A tyrosine on a beta strand, with other tyrosines nearby and a loop and helices alongside, marks this site on a bacterial maltose acetyltransferase domain-containing protein. The binder is a nanobody, numbered sequentially along its chain. All structures and binding effects here are computed, and none comes from experiment.

The target sequence: MDRQSMLHSQKIYFCTDEELAKQQMQCLEILYDYNQTRPSEGEKRGEILQRLLGAVGDNCYLEPPLRANWGRHTYLGDNVYANFNLTLVDDTYIYIGNSVMIGPNVTIATAGHPIEPALCRE

The starting nanobody: DVQLQASGGGSVQAGGSLRLSCVASQNIYSLVTIGWYRQVPGSQRERVALIAEAVIFYAGSVEGRFTISRDNAKNSIYLQMNNLKPEDSAVYYCRALDLDIYWGQGTQVTVSS

Each design is compared with the working design, the best so far. Replacements are always in the binder, and the partners they touch belong to the target.

Can I order T33->D, E53->P and L99->N without worrying about losing binding? Yes, predicted binding holds about steady, though the pose changes. In CDR1, D33 hydrogen-bonds to target Y75 instead of the G54 backbone. In CDR2, P53 rests on Y95 rather than Y93, removing a charge repulsion with E116. In CDR3, position 99 leaves Q26 and only grazes P117. The starting nanobody remains the working design.

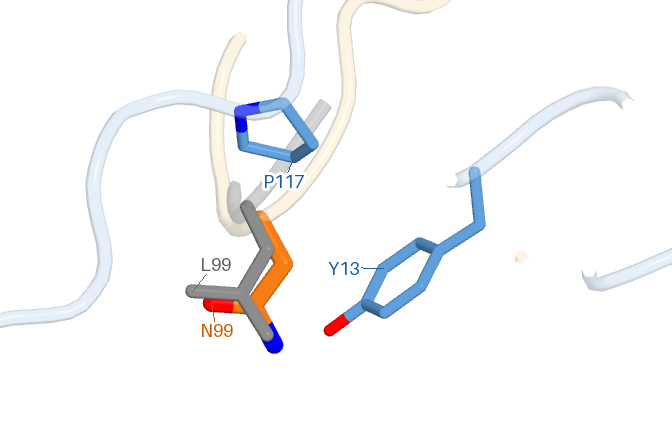
L99->N near target Y13 and P117, with the old binder laid onto the new pose, the old side chain gray, the new orange and target residues blue. Throughout, dashed lines are the polar contacts of just the one model drawn; the text goes by what most predictions agree on, which may be fewer bonds.

Are A52->S and F57->Y expected to enhance or reduce affinity? They are expected to enhance it, and both are kept. In CDR2, S52 preserves alanine's packing on target Y75 and adds a hydrogen bond. That may outweigh the loss at 57, where phenylalanine lay against A55 and Y75 but tyrosine just brushes D78.

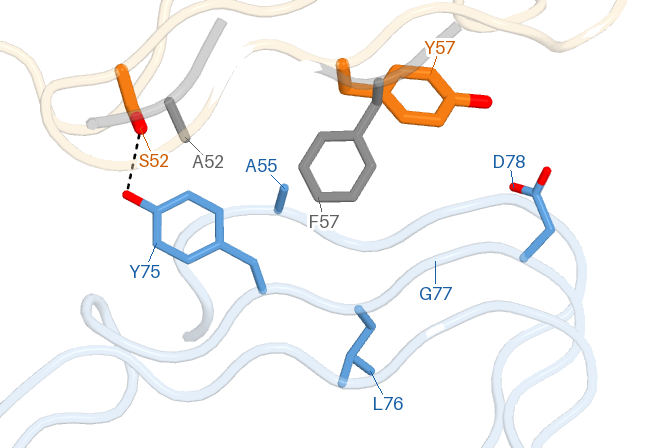
F57->Y and A52->S beside target A55, Y75 and D78.

Would A54->K with I101->L be a step backward? Yes, predicted binding worsens sharply, with no reliable pose. A54 in CDR2 nestles among target Y75, Y93 and Y95, where a long, charged lysine may not fit. The change at 101, which lay against Q50 and R51 from CDR3, is chemically milder.

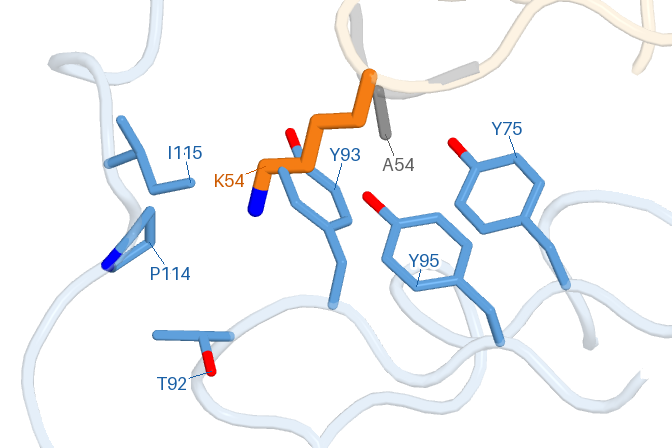
A54->K laid onto the earlier pose, among target Y75, Y93 and Y95.

Do S52->A, L97->N and I101->L confer improved recognition of the target? No, modelled recognition worsens. A52 loses serine's hydrogen bond to target Y75. In CDR3, N97 trades packing on R51 and G54 for a hydrogen bond to the L53 backbone, while L101 keeps isoleucine's partners. The polar gain apparently falls short of the losses.

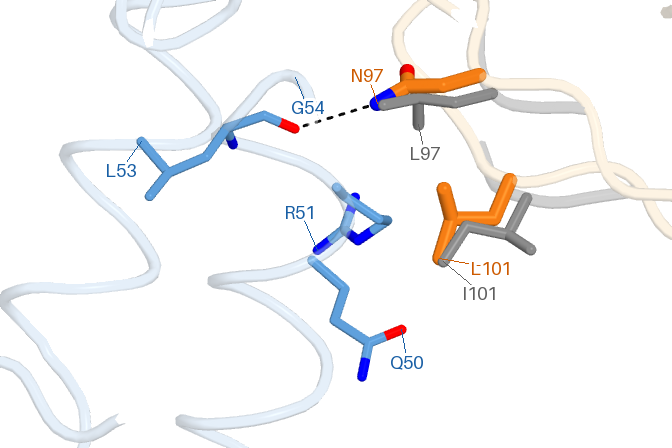
L97->N and I101->L beside target Q50, R51, L53 and G54.

Is it safe to order N27->L with S52->M? No, predicted binding drops steeply, and the pose is uncertain. Leucine cannot make the side-chain hydrogen bond from CDR1's N27 to the target Q10 backbone. Methionine forfeits serine's bond to Y75 and may crowd that ring.

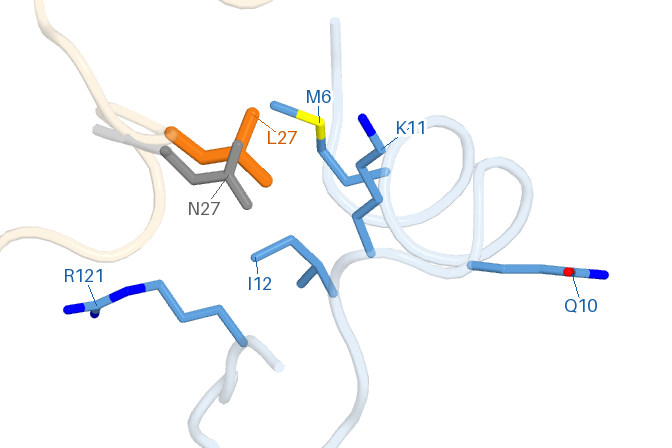
N27->L near target Q10 and I12.

Should L50->F and I101->F raise or lower affinity? They are expected to lower it. F50 in CDR2 sits more fully on target A55, and F101 still meets Q50 and R51. However, binder T33 and R95 lose their hydrogen bonds to G54 and Q50, and L97 leaves G54. The rings may displace their neighbors, despite a new bond from framework R47 to the V56 backbone.

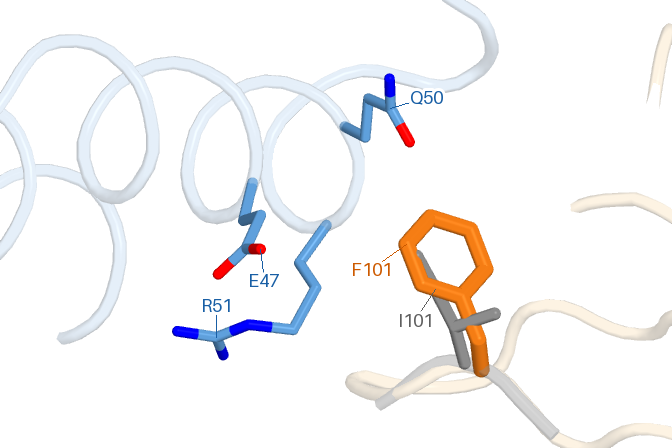
I101->F beside target E47, Q50 and R51.

Would Y57->M, L97->N and I101->L set this binder back? No, they are a predicted step forward and join the working design. Flexible M57 packs on target Y75, which Y57 did not. N97 exchanges packing for hydrogen bonds to the Q50 and L53 backbone, and L101 stays against Q50 and R51. The same CDR3 pair accompanied a loss with S52->A, so the residues at 52 and 57 appear to matter.

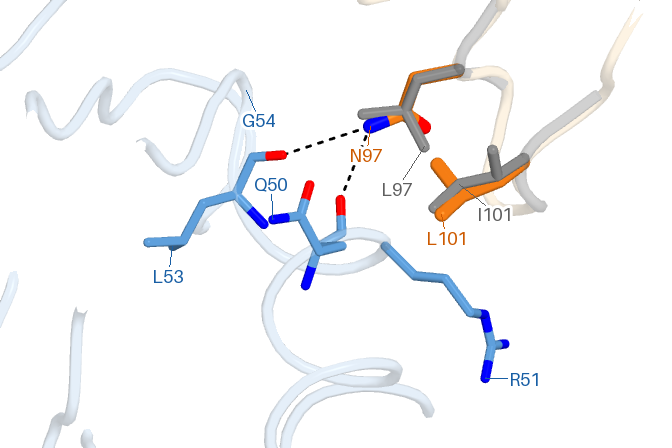
L97->N and I101->L with target Q50, R51, L53 and G54.

Do L31->F and T33->N improve recognition? Yes, computed recognition improves, and both carry forward. F31 has no lasting contact where leucine skimmed target R121. N33 retains the hydrogen bond to the G54 backbone but stops packing on Y75. The benefit may be indirect: as CDR1 loses contacts with R3, L119 and R121, binder R47 gains a salt bridge to D58 and E53 a hydrogen bond to Y93.

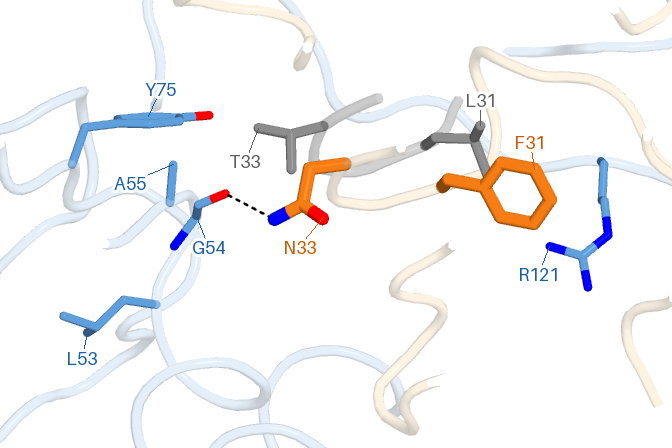
T33->N and L31->F with target G54, Y75 and R121.

Can I order N27->L and A54->L and expect to keep binding? No, predicted binding drops. L27 holds target I12 but loses Q10. L54 reaches only Y75, whereas alanine also touched Y93 and Y95, suggesting that leucine is too large to settle among the rings.

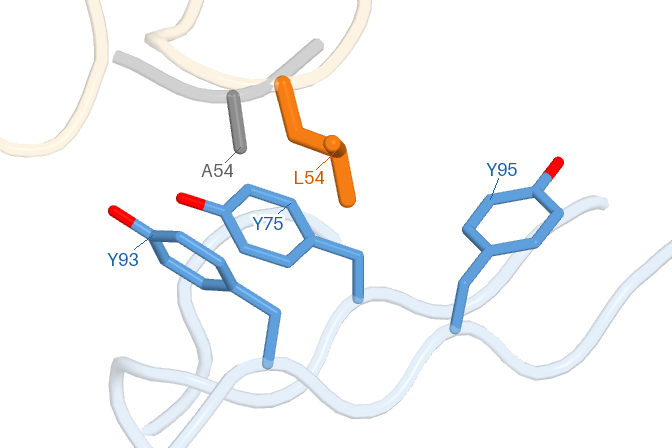
A54->L beside target Y75, Y93 and Y95.

Is the combination Y29->E, S52->A and L99->N expected to enhance or reduce affinity? It is expected to enhance it, and becomes the working design. N99 gives up leucine's contact with target I30, but its amide adds hydrogen bonds to Q26 and R72. A52 packs on Y75, which serine by now only brushed, and binder A54 gains a backbone hydrogen bond to that tyrosine. Together these plausibly offset E29 letting go of M1 and M6.

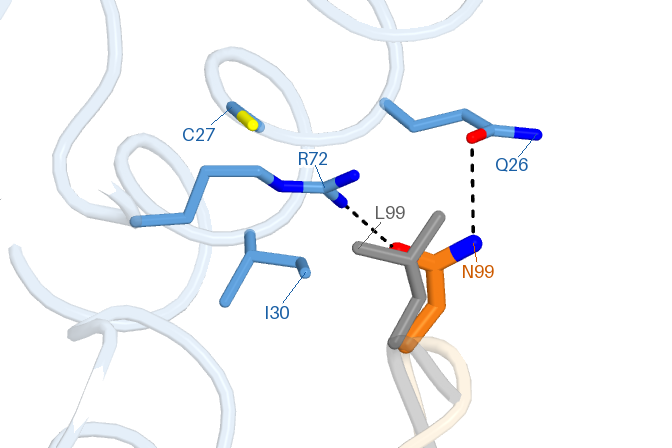
L99->N among target Q26, I30 and R72.

Would A54->L, N99->Q and L101->D be a step backward? Yes, a large one in the prediction, leaving no dependable pose. Leucine may crowd the target tyrosines, and glutamine may overreach asparagine's bonds to Q26 and R72. Aspartate could in principle pair with R51, but removes the nonpolar packing against it.

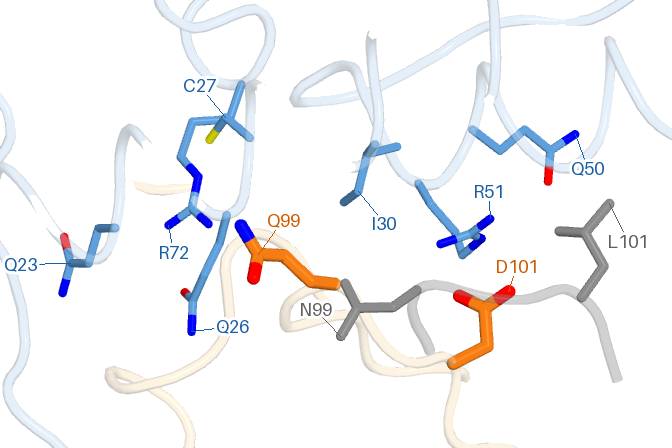
N99->Q and L101->D near target Q26, R51 and R72.

Do M57->F and R95->V give better recognition? No, modelled recognition worsens. F57 packs on target A55 and Y75, firmer than methionine's now glancing contacts. But valine cannot replace the hydrogen bond from R95 in CDR3 to Q50, although binder Y37 picks up that partner. Binder R47 also loses its D58 salt bridge, so the polar losses may dominate.

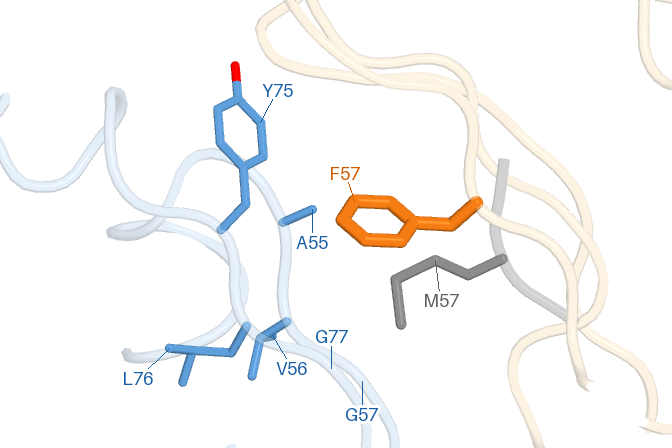
M57->F beside target A55, V56 and Y75.

Can I order A52->I and L101->K without risking binding? No, predicted binding falls heavily, and no convincing pose emerges. Branched isoleucine may be too bulky where alanine meets target Y75, and lysine would put a positive charge beside R51, where leucine packed.

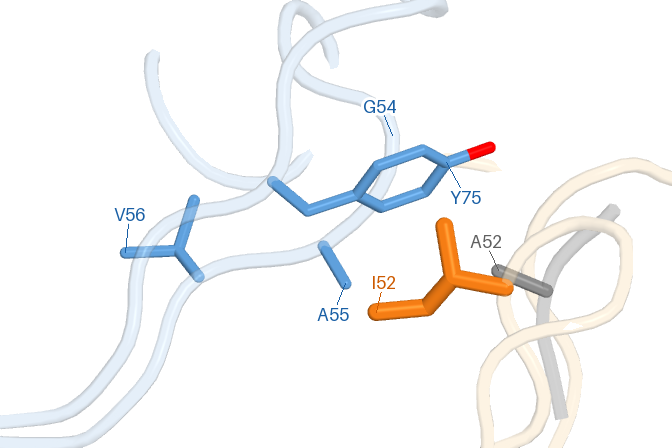
A52->I laid onto the earlier pose, near target G54, A55 and Y75.

Are N97->K and N99->D likely to enhance or reduce affinity? They are expected to reduce it greatly, with the pose unresolved. N97 hydrogen-bonds to the target backbone at Q50 and R51, a short reach that probably suits lysine poorly. Aspartate at 99 might attract R72, but lacks the amide donor that may serve Q26.

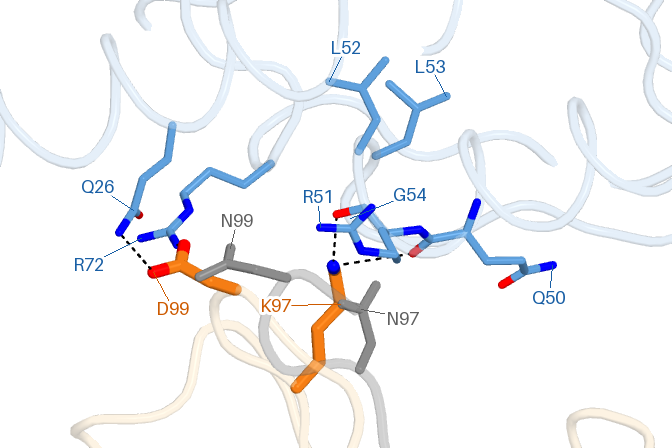
N99->D and N97->K near target Q26, Q50, R51 and R72.

Would A54->S with D100->S cost this binder ground? Yes, predicted binding is much worse. S54 gains a hydrogen bond to target Y95 but loses its hold on Y75. Neutral S100 in CDR3 cannot maintain the salt bridge to R51, and the bridge from binder R47 to D58 disappears too.

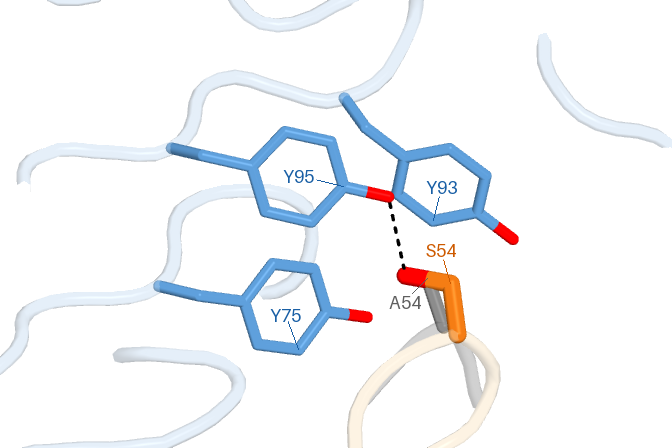
A54->S beside target Y75, Y93 and Y95.

Do V32->T, L50->M and A54->P confer improved recognition? No, computed recognition is far poorer, without a trustworthy pose. Threonine adds polarity where V32 in CDR1 packs on target G54 and R72, and methionine reshapes the contact with A55. Proline rigidifies CDR2 and removes its backbone NH at 54, possibly breaking the bond to Y75.

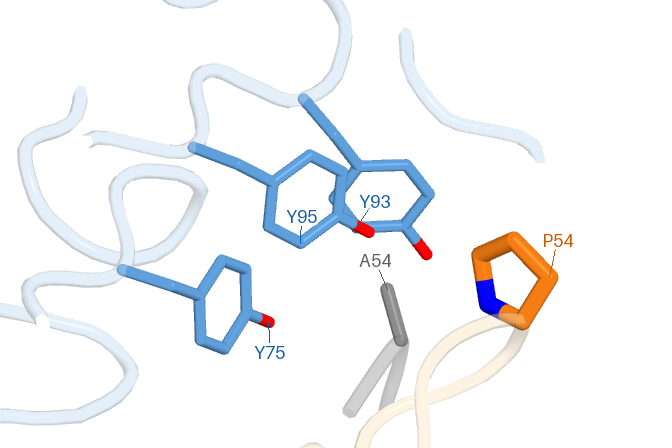
A54->P beside target Y75, Y93 and Y95.

The best design overall carries Y29->E, L31->F, T33->N, F57->M, L97->N, L99->N and I101->L, with position 52 back at alanine. It has a confidently modelled interface and is predicted to bind far better than the start.

Its sequence: DVQLQASGGGSVQAGGSLRLSCVASQNIESFVNIGWYRQVPGSQRERVALIAEAVIMYAGSVEGRFTISRDNAKNSIYLQMNNLKPEDSAVYYCRANDNDLYWGQGTQVTVSS

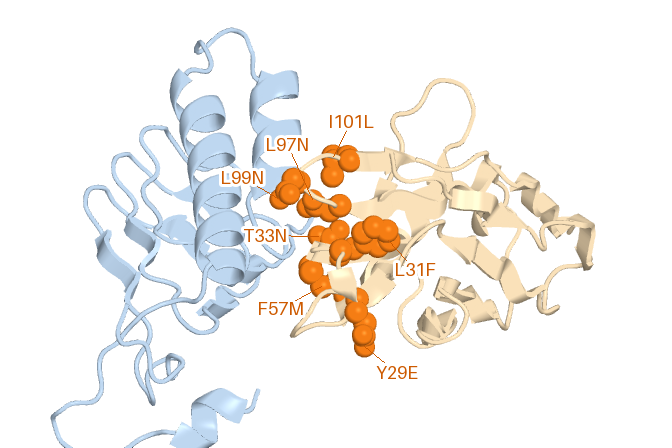
The whole final complex, with the target pale blue, the binder pale orange and side chains that differ from the start as orange spheres.

Because replacements always come in groups, single-position preferences remain inferences. Against target Y75, Y93 and Y95, the predictions favor a compact CDR2: alanine at 54 and alanine or serine at 52, with E53 bonding to Y93 and V55 packing alongside. At the target's G54 and A55, they favor nonpolar V32 and L50 and a backbone hydrogen bond from N33.

In CDR3, they favor short amides at 97 and 99 for the target's Q50 and R51 backbone and for Q26 and R72, with leucine or isoleucine at 101 against R51. Binder R95 serves Q50, D100 pairs with R51, and framework R47 pairs with D58 and D78. The models argue against bulk at 52 or 54, serine or proline at 54, charge at 97, 99 or 101, and giving up R95 or D100.